# Reading an antibody interface on XisI, one mutant at a time

The target is XisI, a bacterial protein; the sequence used here may be only one domain of it. The binder is an antibody Fv, a heavy-chain and a light-chain variable domain. Every structure and every outcome below was computed by a model, not measured, so experiments could disagree.

Target sequence: MDRLDLYRDLIQQVLSEFADWANSSPSQESEMICLFDEKRDHYLVLRARWGEYRCMQGAQIFVRIRNGKIWIEEDWTEDGIVTDLLEAGISEEEIVLGFQPPEMRQLTDFAVI

Starting binder, heavy chain then light chain: VH: QVQLQQSGPELVRPGVSVKISCKGSGHTFFKYYMHWVRQSHVKSLEWIGVIENFYGQTNYNQRFKGKATMTVDKSSSTAYLELARLTSEDSAIYYCSRRESFRGELFEYWGQGTTLTVSS VL: DIMLTQSPLSLPVSLGDQASISCRSSQGDLSLYSKYRLEWYLQKPGQSPKLLIYKMSNRASGVPDRFSGSGSGTDFILKISRVEAEDLGVYYCFQKGPDSNTFGGGTKLEIK

Structure prediction before any mutation:
Amino acid sequence: MDRLDLYRDLIQQVLSEFADWANSSPSQESEMICLFDEKRDHYLVLRARWGEYRCMQGAQIFVRIRNGKIWIEEDWTEDGIVTDLLEAGISEEEIVLGFQPPEMRQLTDFAVI
Amino acid sequence: QVQLQQSGPELVRPGVSVKISCKGSGHTFFKYYMHWVRQSHVKSLEWIGVIENFYGQTNYNQRFKGKATMTVDKSSSTAYLELARLTSEDSAIYYCSRRESFRGELFEYWGQGTTLTVSS
Amino acid sequence: DIMLTQSPLSLPVSLGDQASISCRSSQGDLSLYSKYRLEWYLQKPGQSPKLLIYKMSNRASGVPDRFSGSGSGTDFILKISRVEAEDLGVYYCFQKGPDSNTFGGGTKLEIK
Repeated sequence: MDRLDLYRDLIQQVLSEFADWANSSPSQESEMICLFDEKRDHYLVLRARWGEYRCMQGAQIFVRIRNGKIWIEEDWTEDGIVTDLLEAGISEEEIVLGFQPPEMRQLTDFAVI
Repeated sequence: QVQLQQSGPELVRPGVSVKISCKGSGHTFFKYYMHWVRQSHVKSLEWIGVIENFYGQTNYNQRFKGKATMTVDKSSSTAYLELARLTSEDSAIYYCSRRESFRGELFEYWGQGTTLTVSS
Repeated sequence: DIMLTQSPLSLPVSLGDQASISCRSSQGDLSLYSKYRLEWYLQKPGQSPKLLIYKMSNRASGVPDRFSGSGSGTDFILKISRVEAEDLGVYYCFQKGPDSNTFGGGTKLEIK
């Protein structure tokens, strides 16, 4: 019922489906780890990949809810995770492309703040 | 508008290596993925692999592991495909392709192709 | 590896006709995300391939709305509601997997 509760569910669904797909790899060269904190509205997909002599880690996708809007802070997916959020039914005006400089956000149909 | 300019055609003997370049024009502030694809009369389109520009991470089609090596030079905005131990079966047109997402839409850019002929 | 089988191999049409091109994946439908990584390309003579449809049904930038994609299970369809001369060429389906990607064999759309 609550709009933000719906967003929390959709974000977690979209990120989990991405991770499940990436983790279905037969090669198992990397792992996608979902770290979701609903209390603080931080939703991270961590990419863990074993390098030549150490495990390398990085943010594959990082999404937050801030001031009632969905902020995409990091997105290292090829097709853009925003397209999956739109497909799930979230409208453009509810999404901020946080990885872009503020002046670039004004050139899109997405929210500025 | 991104434009991808590939190096010119190559005619080589079997057994050598070649390195094809794909130089991007225009600027991007975001991560992109560079795909390599080849096309022959026999096999049509074959996906070779993808390299992302930020960490240099790669995924190769298993059939091209050991044959193909992809690299990126950030300073020149140039991606490279190196092909080893060429045979006539490697004769094809080789394409680079780059993607970006903007306004919820996907844009994809292709190089003009590099013809590789491996003669007997 | 995923195998993609396209049919028909050649599709002769008249301008203004509706056209349908089919693509079948050898990979089972184990993940919804995997279905959404099916794409369609058009290659016109002498040109590089161009993306038409990504994520099974989303049109790429600049692609007319007469193109639509759909799928069920392992079967995928590209439809062109009214064929125009600029639509002629070879159509390829393409499926992205977590490790490897595969093109279909192609379908030539041509004037009869």

Residue numbers simply count along each chain as shown, so they will not match standard antibody numbering.

In the starting model, the antibody sat over a mixed surface. At its centre was an acidic patch, the target's Glu78, Asp79 and Asp84, faced by heavy-chain Arg99 and light-chain Arg37, Lys55 and Lys96. The target's Trp76 lay under heavy-chain Phe54, and its Trp21 lay near light-chain Tyr33 and Pro98. Towards one edge was a basic strand residue, Arg49, touched by heavy-chain Gln57, with Arg47 nearby.

Each mutant is compared with the parent sequence, meaning the best design up to that point.

## 1. Phenylalanine in place of heavy-chain Tyr55

Tyr55 sits in the second heavy-chain CDR loop, where it only grazed the target's Arg47. This substitution removes one hydroxyl and keeps the ring.

The mutant came out ahead in the prediction and became the new parent sequence. Phe55 now lay against the target's Arg47, Arg49, Met56, Gln57 and Gly58, and heavy-chain Glu52 gained a salt bridge with Arg47. Heavy-chain Arg99 kept its salt bridge with Asp79 but lost the one with Glu78. Probably the ring is easier to bury without its polar hydroxyl.

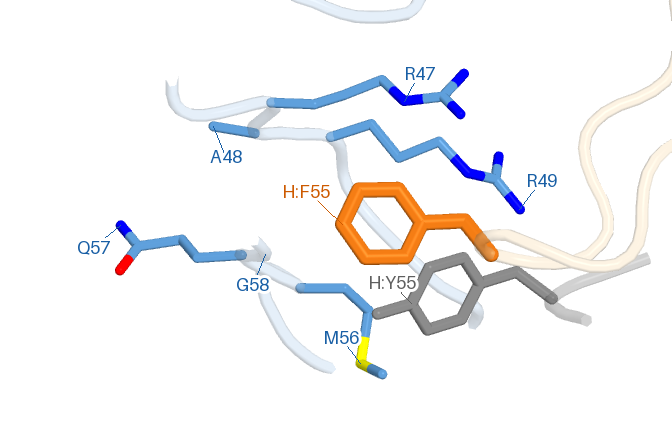
Heavy-chain phenylalanine (orange) in place of Tyr55 (gray), with the target's Arg47, Ala48, Arg49, Met56, Gln57 and Gly58 in blue. Dashes in these pictures mark polar contacts in a single prediction; the text goes by what most predictions agree on, which may be fewer bonds.

## 2. Histidine in place of heavy-chain Arg99, isoleucine in place of heavy-chain Phe102, aspartate in place of light-chain Pro98

All three residues are in third CDR loops. Arg99 packed against the target's Glu78 and formed a salt bridge with Asp79. Phe102 made slight contact with Met104. Pro98 rested on Trp21, Ala22 and Ser25.

This mutant underperformed the parent sequence in silico, and the parent was kept. His99 still reached Glu78 and hydrogen-bonded to Asp79, Ile102 had no lasting contact, and Asp98 only skimmed Trp21, Ser24 and Ser25. A charged aspartate is likely a poorer neighbour for Trp21 than proline, though the three effects can't be separated.

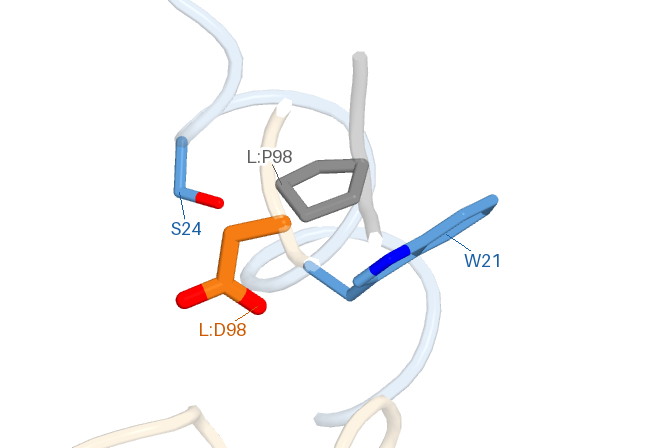
Light-chain aspartate in place of Pro98, with the target's Trp21 and Ser24.

## 3. Tyrosine in place of heavy-chain Phe55, lysine in place of heavy-chain Arg99, tyrosine in place of heavy-chain Phe102

The first substitution restores the starting residue at position 55, where Phe55 covered the target's Arg47, Arg49, Met56, Gln57 and Gly58. Arg99 was paired with Asp79, and Phe102 lightly touched Met104.

The modelled interaction got weaker, so the parent sequence stood. Tyr55 turned up against Trp76 instead, and the salt bridge between heavy-chain Glu52 and Arg47 vanished. Lys99 paired with Glu78, and Tyr102 packed on Met104. Losing the contacts around Arg47 may explain the drop, but no single substitution can be blamed.

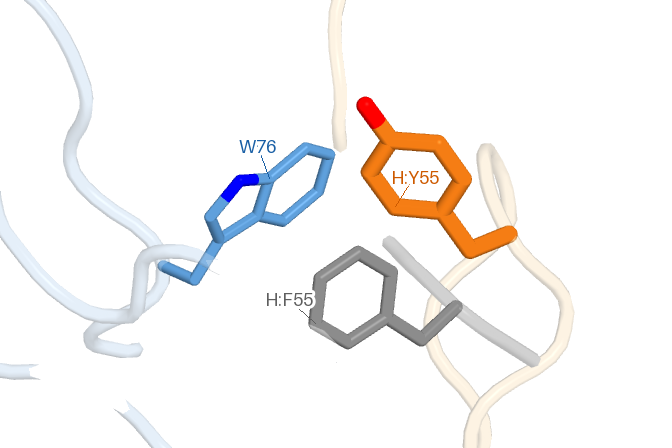
Heavy-chain tyrosine in place of Phe55, with the target's Trp76.

## 4. Tryptophan in place of heavy-chain Lys31, tyrosine in place of heavy-chain Glu100, tyrosine in place of light-chain Lys55

Lys31, in the first heavy-chain CDR loop, lay on the target's Trp76, and its side chain hydrogen-bonded to the backbone of Thr77. Glu100 had no steady contact. Light-chain Lys55, in the second CDR loop, hydrogen-bonded to Thr83 and formed a salt bridge with Asp84.

The mutant fell far behind in the prediction, and the parent sequence remained. Neither Trp31 nor Tyr100 found a stable partner. Light-chain Tyr55 packed on Thr83, Asp84 and Glu87 and hydrogen-bonded to Asp84. Two positive charges facing an acidic surface were gone, which plausibly hurt.

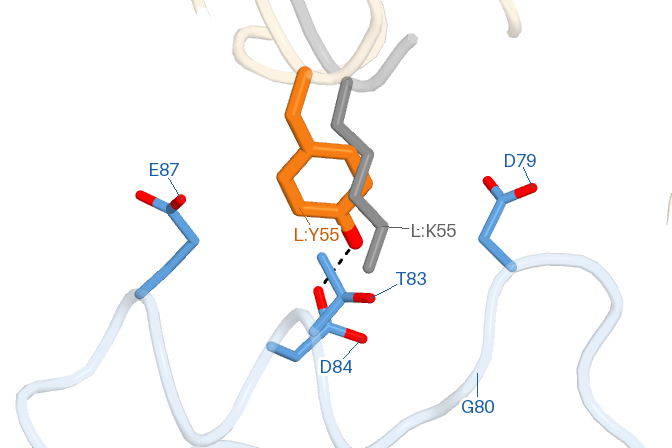
Light-chain tyrosine in place of Lys55, with the target's Asp79, Gly80, Thr83, Asp84 and Glu87.

## 5. Glycine in place of heavy-chain Ser101

Ser101, in the third heavy-chain CDR loop, brushed the target's Asp79 and Gly80.

The result was roughly level with the parent sequence in silico, and the parent was retained. Gly101 grazed Glu78. Elsewhere, heavy-chain Asn53 gained packing on Trp76 while Phe55 lost its contact with Gly58. The serine had been doing little, so there was probably little to lose.

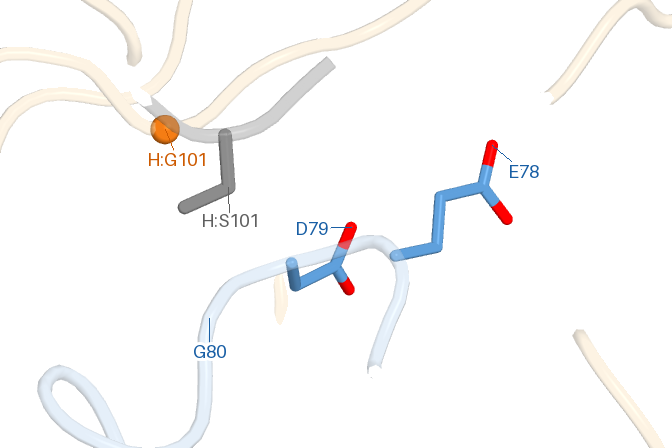
Heavy-chain glycine in place of Ser101, with the target's Glu78, Asp79 and Gly80.

## 6. Leucine in place of heavy-chain Phe54, glycine in place of heavy-chain Arg99, isoleucine in place of heavy-chain Arg103

Phe54, in the second CDR loop, covered the target's Arg47, Gly58, Ala59, Gln60 and Trp76. Arg99 held Glu78 and Asp79, while Arg103 packed on Leu107 and Thr108.

The mutant came out far behind in the prediction; the parent sequence was unchanged. The modelled antibody settled differently on the target. Leu54 and Gly99 had no steady contacts, and Ile103 made only slight ones with Asp79 and Thr83. Phe55 moved onto Trp76, and the salt bridge from Glu52 to Arg47 broke. Giving up an aromatic ring and two positive charges together likely removed too much, in unknown shares.

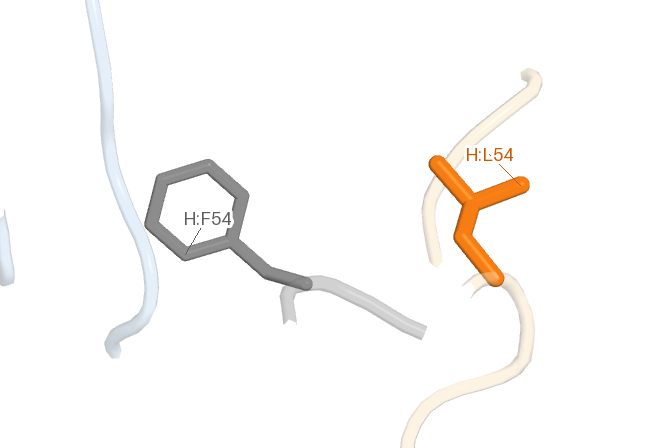
Heavy-chain leucine in place of Phe54, with no target residue close enough to be drawn.

## 7. Histidine in place of heavy-chain Phe55, lysine in place of heavy-chain Glu100, phenylalanine in place of heavy-chain Leu106

Phe55 still had its broad contact around the target's Arg47 and Arg49. Glu100 touched nothing steadily, and Leu106, in the third CDR loop, packed on Asp79.

In silico, this mutant underperformed, and the parent sequence carried on. His55 sat on Trp76, Lys100 made no steady contact, and Phe106 barely met Asp79. The salt bridge between Glu52 and Arg47 was lost again. Histidine is more polar than phenylalanine and may suit this spot less, but the other two substitutions cloud the reading.

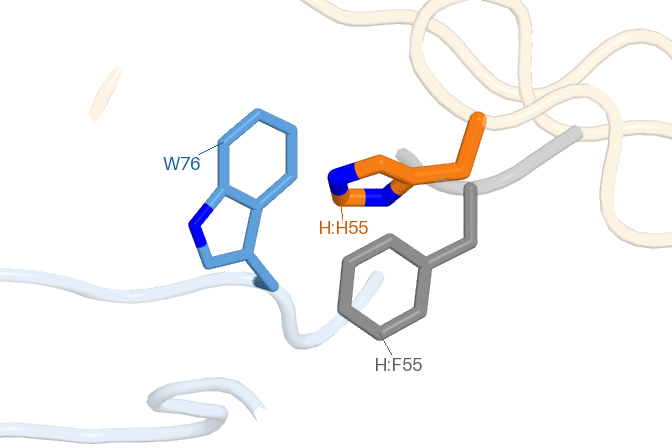
Heavy-chain histidine in place of Phe55, with the target's Trp76.

## 8. Lysine in place of heavy-chain Tyr33, leucine in place of heavy-chain Arg103, phenylalanine in place of heavy-chain Gly104

Tyr33, in the first CDR loop, packed on the target's Glu78, and its side chain hydrogen-bonded to the backbone of Trp76. Arg103 lay on Leu107 and Thr108. Gly104 lightly touched Val82, Thr83 and Phe110.

The modelled interaction became much weaker, and the parent sequence was kept. Lys33 scarcely met Trp76. Leu103 kept Leu107, and Phe104 packed on Phe110, so new greasy contact did not rescue the design. Loss of the tyrosine's ring and hydrogen bond is a plausible cause, though not an isolated one.

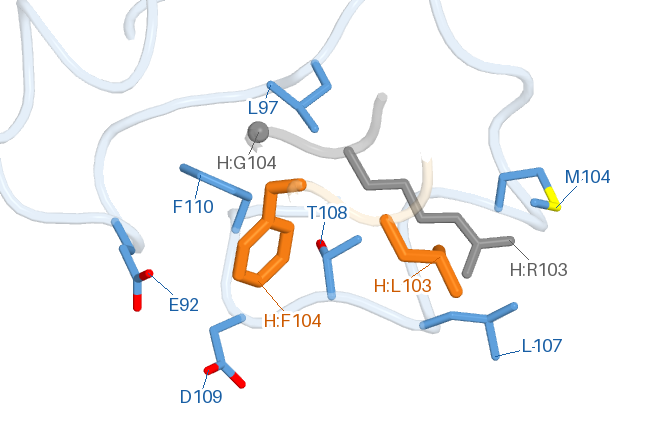
Heavy-chain leucine in place of Arg103 and phenylalanine in place of Gly104, with the target's Glu92, Leu97, Met104, Leu107, Thr108, Asp109 and Phe110.

## 9. Asparagine in place of heavy-chain Ser101

Position 101 came up again, with Ser101 still only brushing the target's Asp79 and Gly80.

The prediction put this mutant about even with the parent sequence, which stayed in place. The side chain of Asn101 hydrogen-bonded to the backbone of Asp79, while heavy-chain Leu106 lost its packing on the same residue. Perhaps the gain and the loss offset each other.

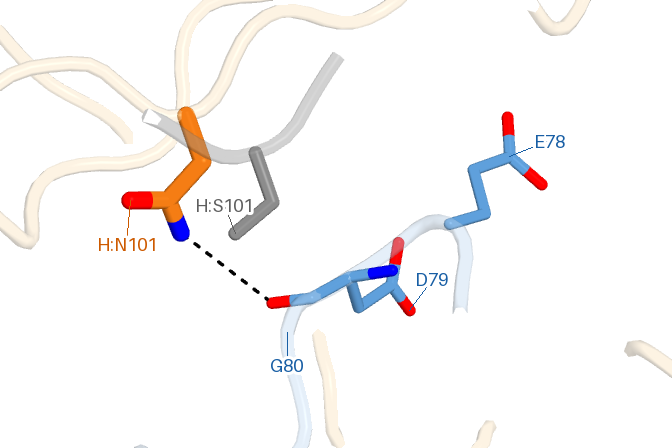
Heavy-chain asparagine in place of Ser101, with the target's Glu78, Asp79 and Gly80.

## 10. Asparagine in place of heavy-chain Lys31

Lys31 lay on the target's Trp76 and hydrogen-bonded through its side chain to the backbone of Thr77. Asparagine is shorter and uncharged.

Little changed in the prediction, and the parent sequence was not replaced. Asn31 just touched Thr77, and Phe55 lost Gly58. The contacts alone don't explain why losing the lysine cost so little.

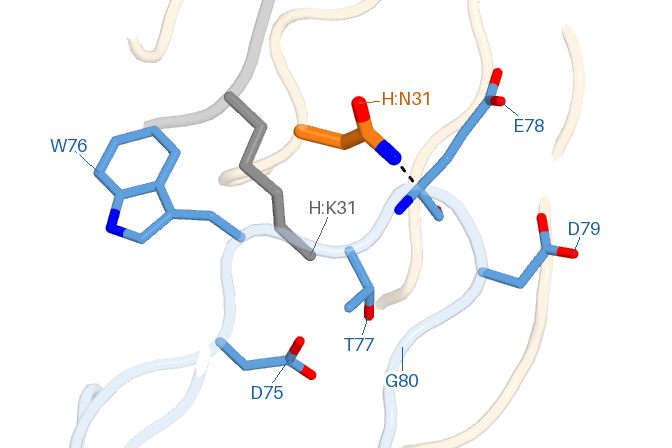
Heavy-chain asparagine in place of Lys31, with the target's Asp75, Trp76, Thr77, Glu78, Asp79 and Gly80.

## 11. Glutamate in place of heavy-chain Gln57, serine in place of heavy-chain Phe102, tyrosine in place of light-chain Ser31

Gln57, in the second heavy-chain CDR loop, hydrogen-bonded to the target's Arg47 and packed on Arg49. Phe102 made slight contact with Met104. Light-chain Ser31, in the first CDR loop, had no steady contact.

The mutant outperformed the parent sequence in silico and replaced it. Glu57 formed salt bridges with both Arg47 and Arg49 and a hydrogen bond to Ser30. Ser102 hydrogen-bonded to Gln100 through its backbone, and light-chain Tyr31 packed on Glu17 and Trp21. Heavy-chain Arg103 lost Leu107 and Thr108. An acid facing two arginines is an appealing explanation, but the three substitutions were never tested apart.

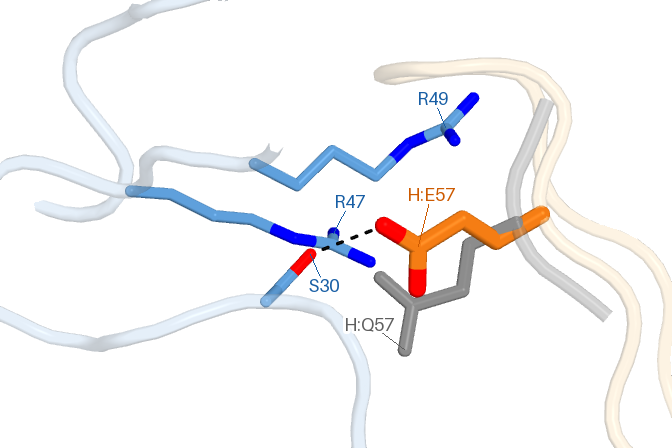
Heavy-chain glutamate in place of Gln57, with the target's Ser30, Arg47 and Arg49.

## 12. Arginine in place of light-chain Lys96

Lys96, in the third light-chain CDR loop, formed salt bridges with the target's Glu78 and Asp79. The substitution keeps the positive charge.

The mutant was nearly indistinguishable from the parent sequence in the prediction, and the parent was kept. Arg96 held Glu78 but not Asp79, while light-chain Lys55 gained a hydrogen bond to Thr83. Preserving the charge probably preserved most of the effect.

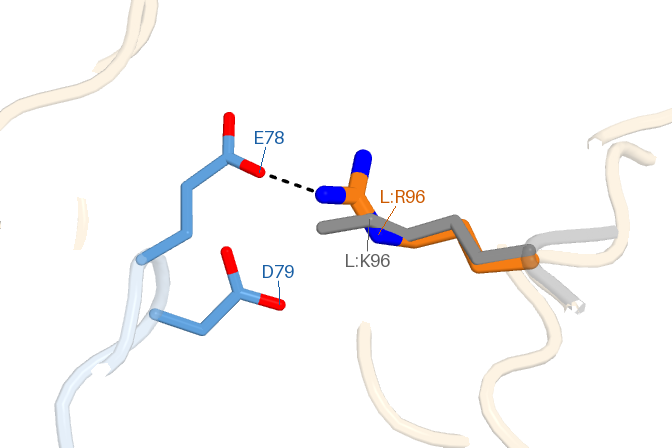
Light-chain arginine in place of Lys96, with the target's Glu78 and Asp79.

## 13. Lysine in place of heavy-chain Phe54

Phe54 spanned the target's Arg47, Gly58, Ala59, Gln60 and Trp76. Here it was replaced on its own.

The mutant came out behind in the prediction, leaving the parent sequence as it was. Lys54 kept Trp76, and its side chain hydrogen-bonded to the backbone of Ala59. Neighbouring Phe55 lost Ala48 and Met56. Lysine gives up the aromatic ring and brings positive charge near Arg47, a likely reason for the loss.

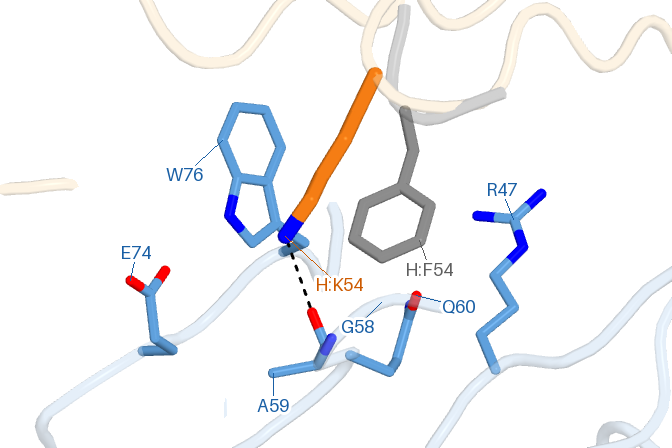
Heavy-chain lysine in place of Phe54, with the target's Arg47, Gly58, Ala59, Gln60, Glu74 and Trp76.

## 14. Tryptophan in place of heavy-chain Lys31, leucine in place of heavy-chain Phe55, arginine in place of light-chain Ser34

In the current parent, Lys31 packed on the target's Trp76 and Thr77, and its side chain hydrogen-bonded to the backbone of Asp75 and Thr77. Phe55 covered Arg47, Ala48, Arg49, Met56 and Gln57. Light-chain Ser34, in the first CDR loop, lightly touched Glu17 and Asp84.

The modelled interaction got far weaker, so the parent sequence held. Trp31 and Arg34 made no steady contact, and Leu55 kept only Arg47 and Arg49. Leucine's smaller, non-aromatic side chain probably covers less here, but the shares of the loss are unknown.

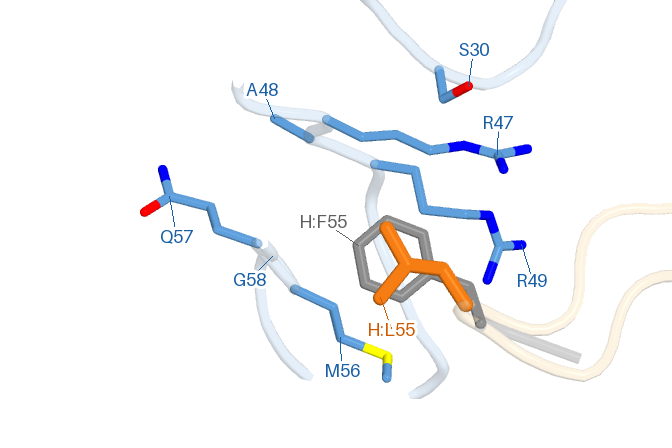
Heavy-chain leucine in place of Phe55, with the target's Ser30, Arg47, Ala48, Arg49, Met56, Gln57 and Gly58.

## The best design, and what this target wants

The overall best was the eleventh mutant, predicted to be far better than the start. It carried four substitutions: heavy-chain Phe55, Glu57 and Ser102, and light-chain Tyr31.

Final binder, heavy chain then light chain: VH: QVQLQQSGPELVRPGVSVKISCKGSGHTFFKYYMHWVRQSHVKSLEWIGVIENFFGETNYNQRFKGKATMTVDKSSSTAYLELARLTSEDSAIYYCSRRESSRGELFEYWGQGTTLTVSS VL: DIMLTQSPLSLPVSLGDQASISCRSSQGDLYLYSKYRLEWYLQKPGQSPKLLIYKMSNRASGVPDRFSGSGSGTDFILKISRVEAEDLGVYYCFQKGPDSNTFGGGTKLEIK

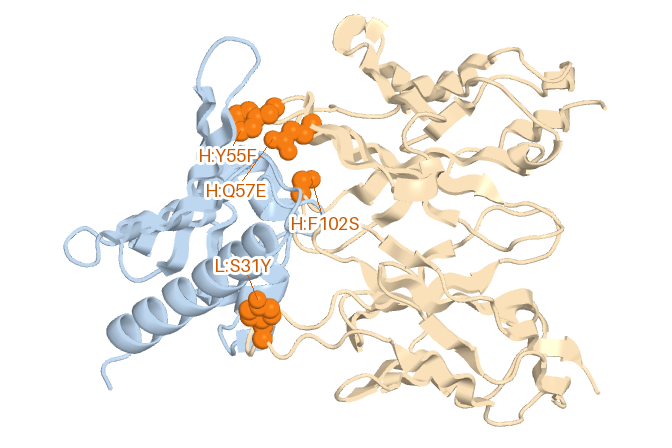
The whole final complex, with the target in pale blue, the binder in pale orange and the side chains that differ from the start as orange spheres.

The predictions favored phenylalanine at heavy-chain 55, over the target's Arg47, Arg49 and Met56. Phenylalanine beat tyrosine there in a direct swap; tyrosine, histidine and leucine later lost in company. Next door, position 54 also favored phenylalanine: lysine alone was worse, and leucine was part of a much weaker mutant.

Beside these rings, the target's Arg47 and Arg49 seem to want acid, supplied by heavy-chain Glu52 and Glu57. The acidic patch of Glu78, Asp79 and Asp84 seems to want the reverse, supplied by heavy-chain Arg99 and light-chain Arg37, Lys55 and Lys96. Arginine served about as well as lysine at light-chain 96. Every replacement of Arg99 lost, but always alongside other substitutions.

Near the target's Trp21, light-chain Tyr31 and Pro98 look favorable, with the same doubt. So does heavy-chain Tyr33, by Trp76 and Glu78. Heavy-chain 101 tolerated glycine and asparagine, and position 31 tolerated asparagine, whereas both mutants with tryptophan at 31 did far worse.

The predictions advise against trading the rings at 54 and 55 for lysine or leucine, and suggest caution about removing positive charge over the acidic patch. Single substitutions at heavy-chain 57, 99 and 102 and light-chain 31 would show which of these inferences hold.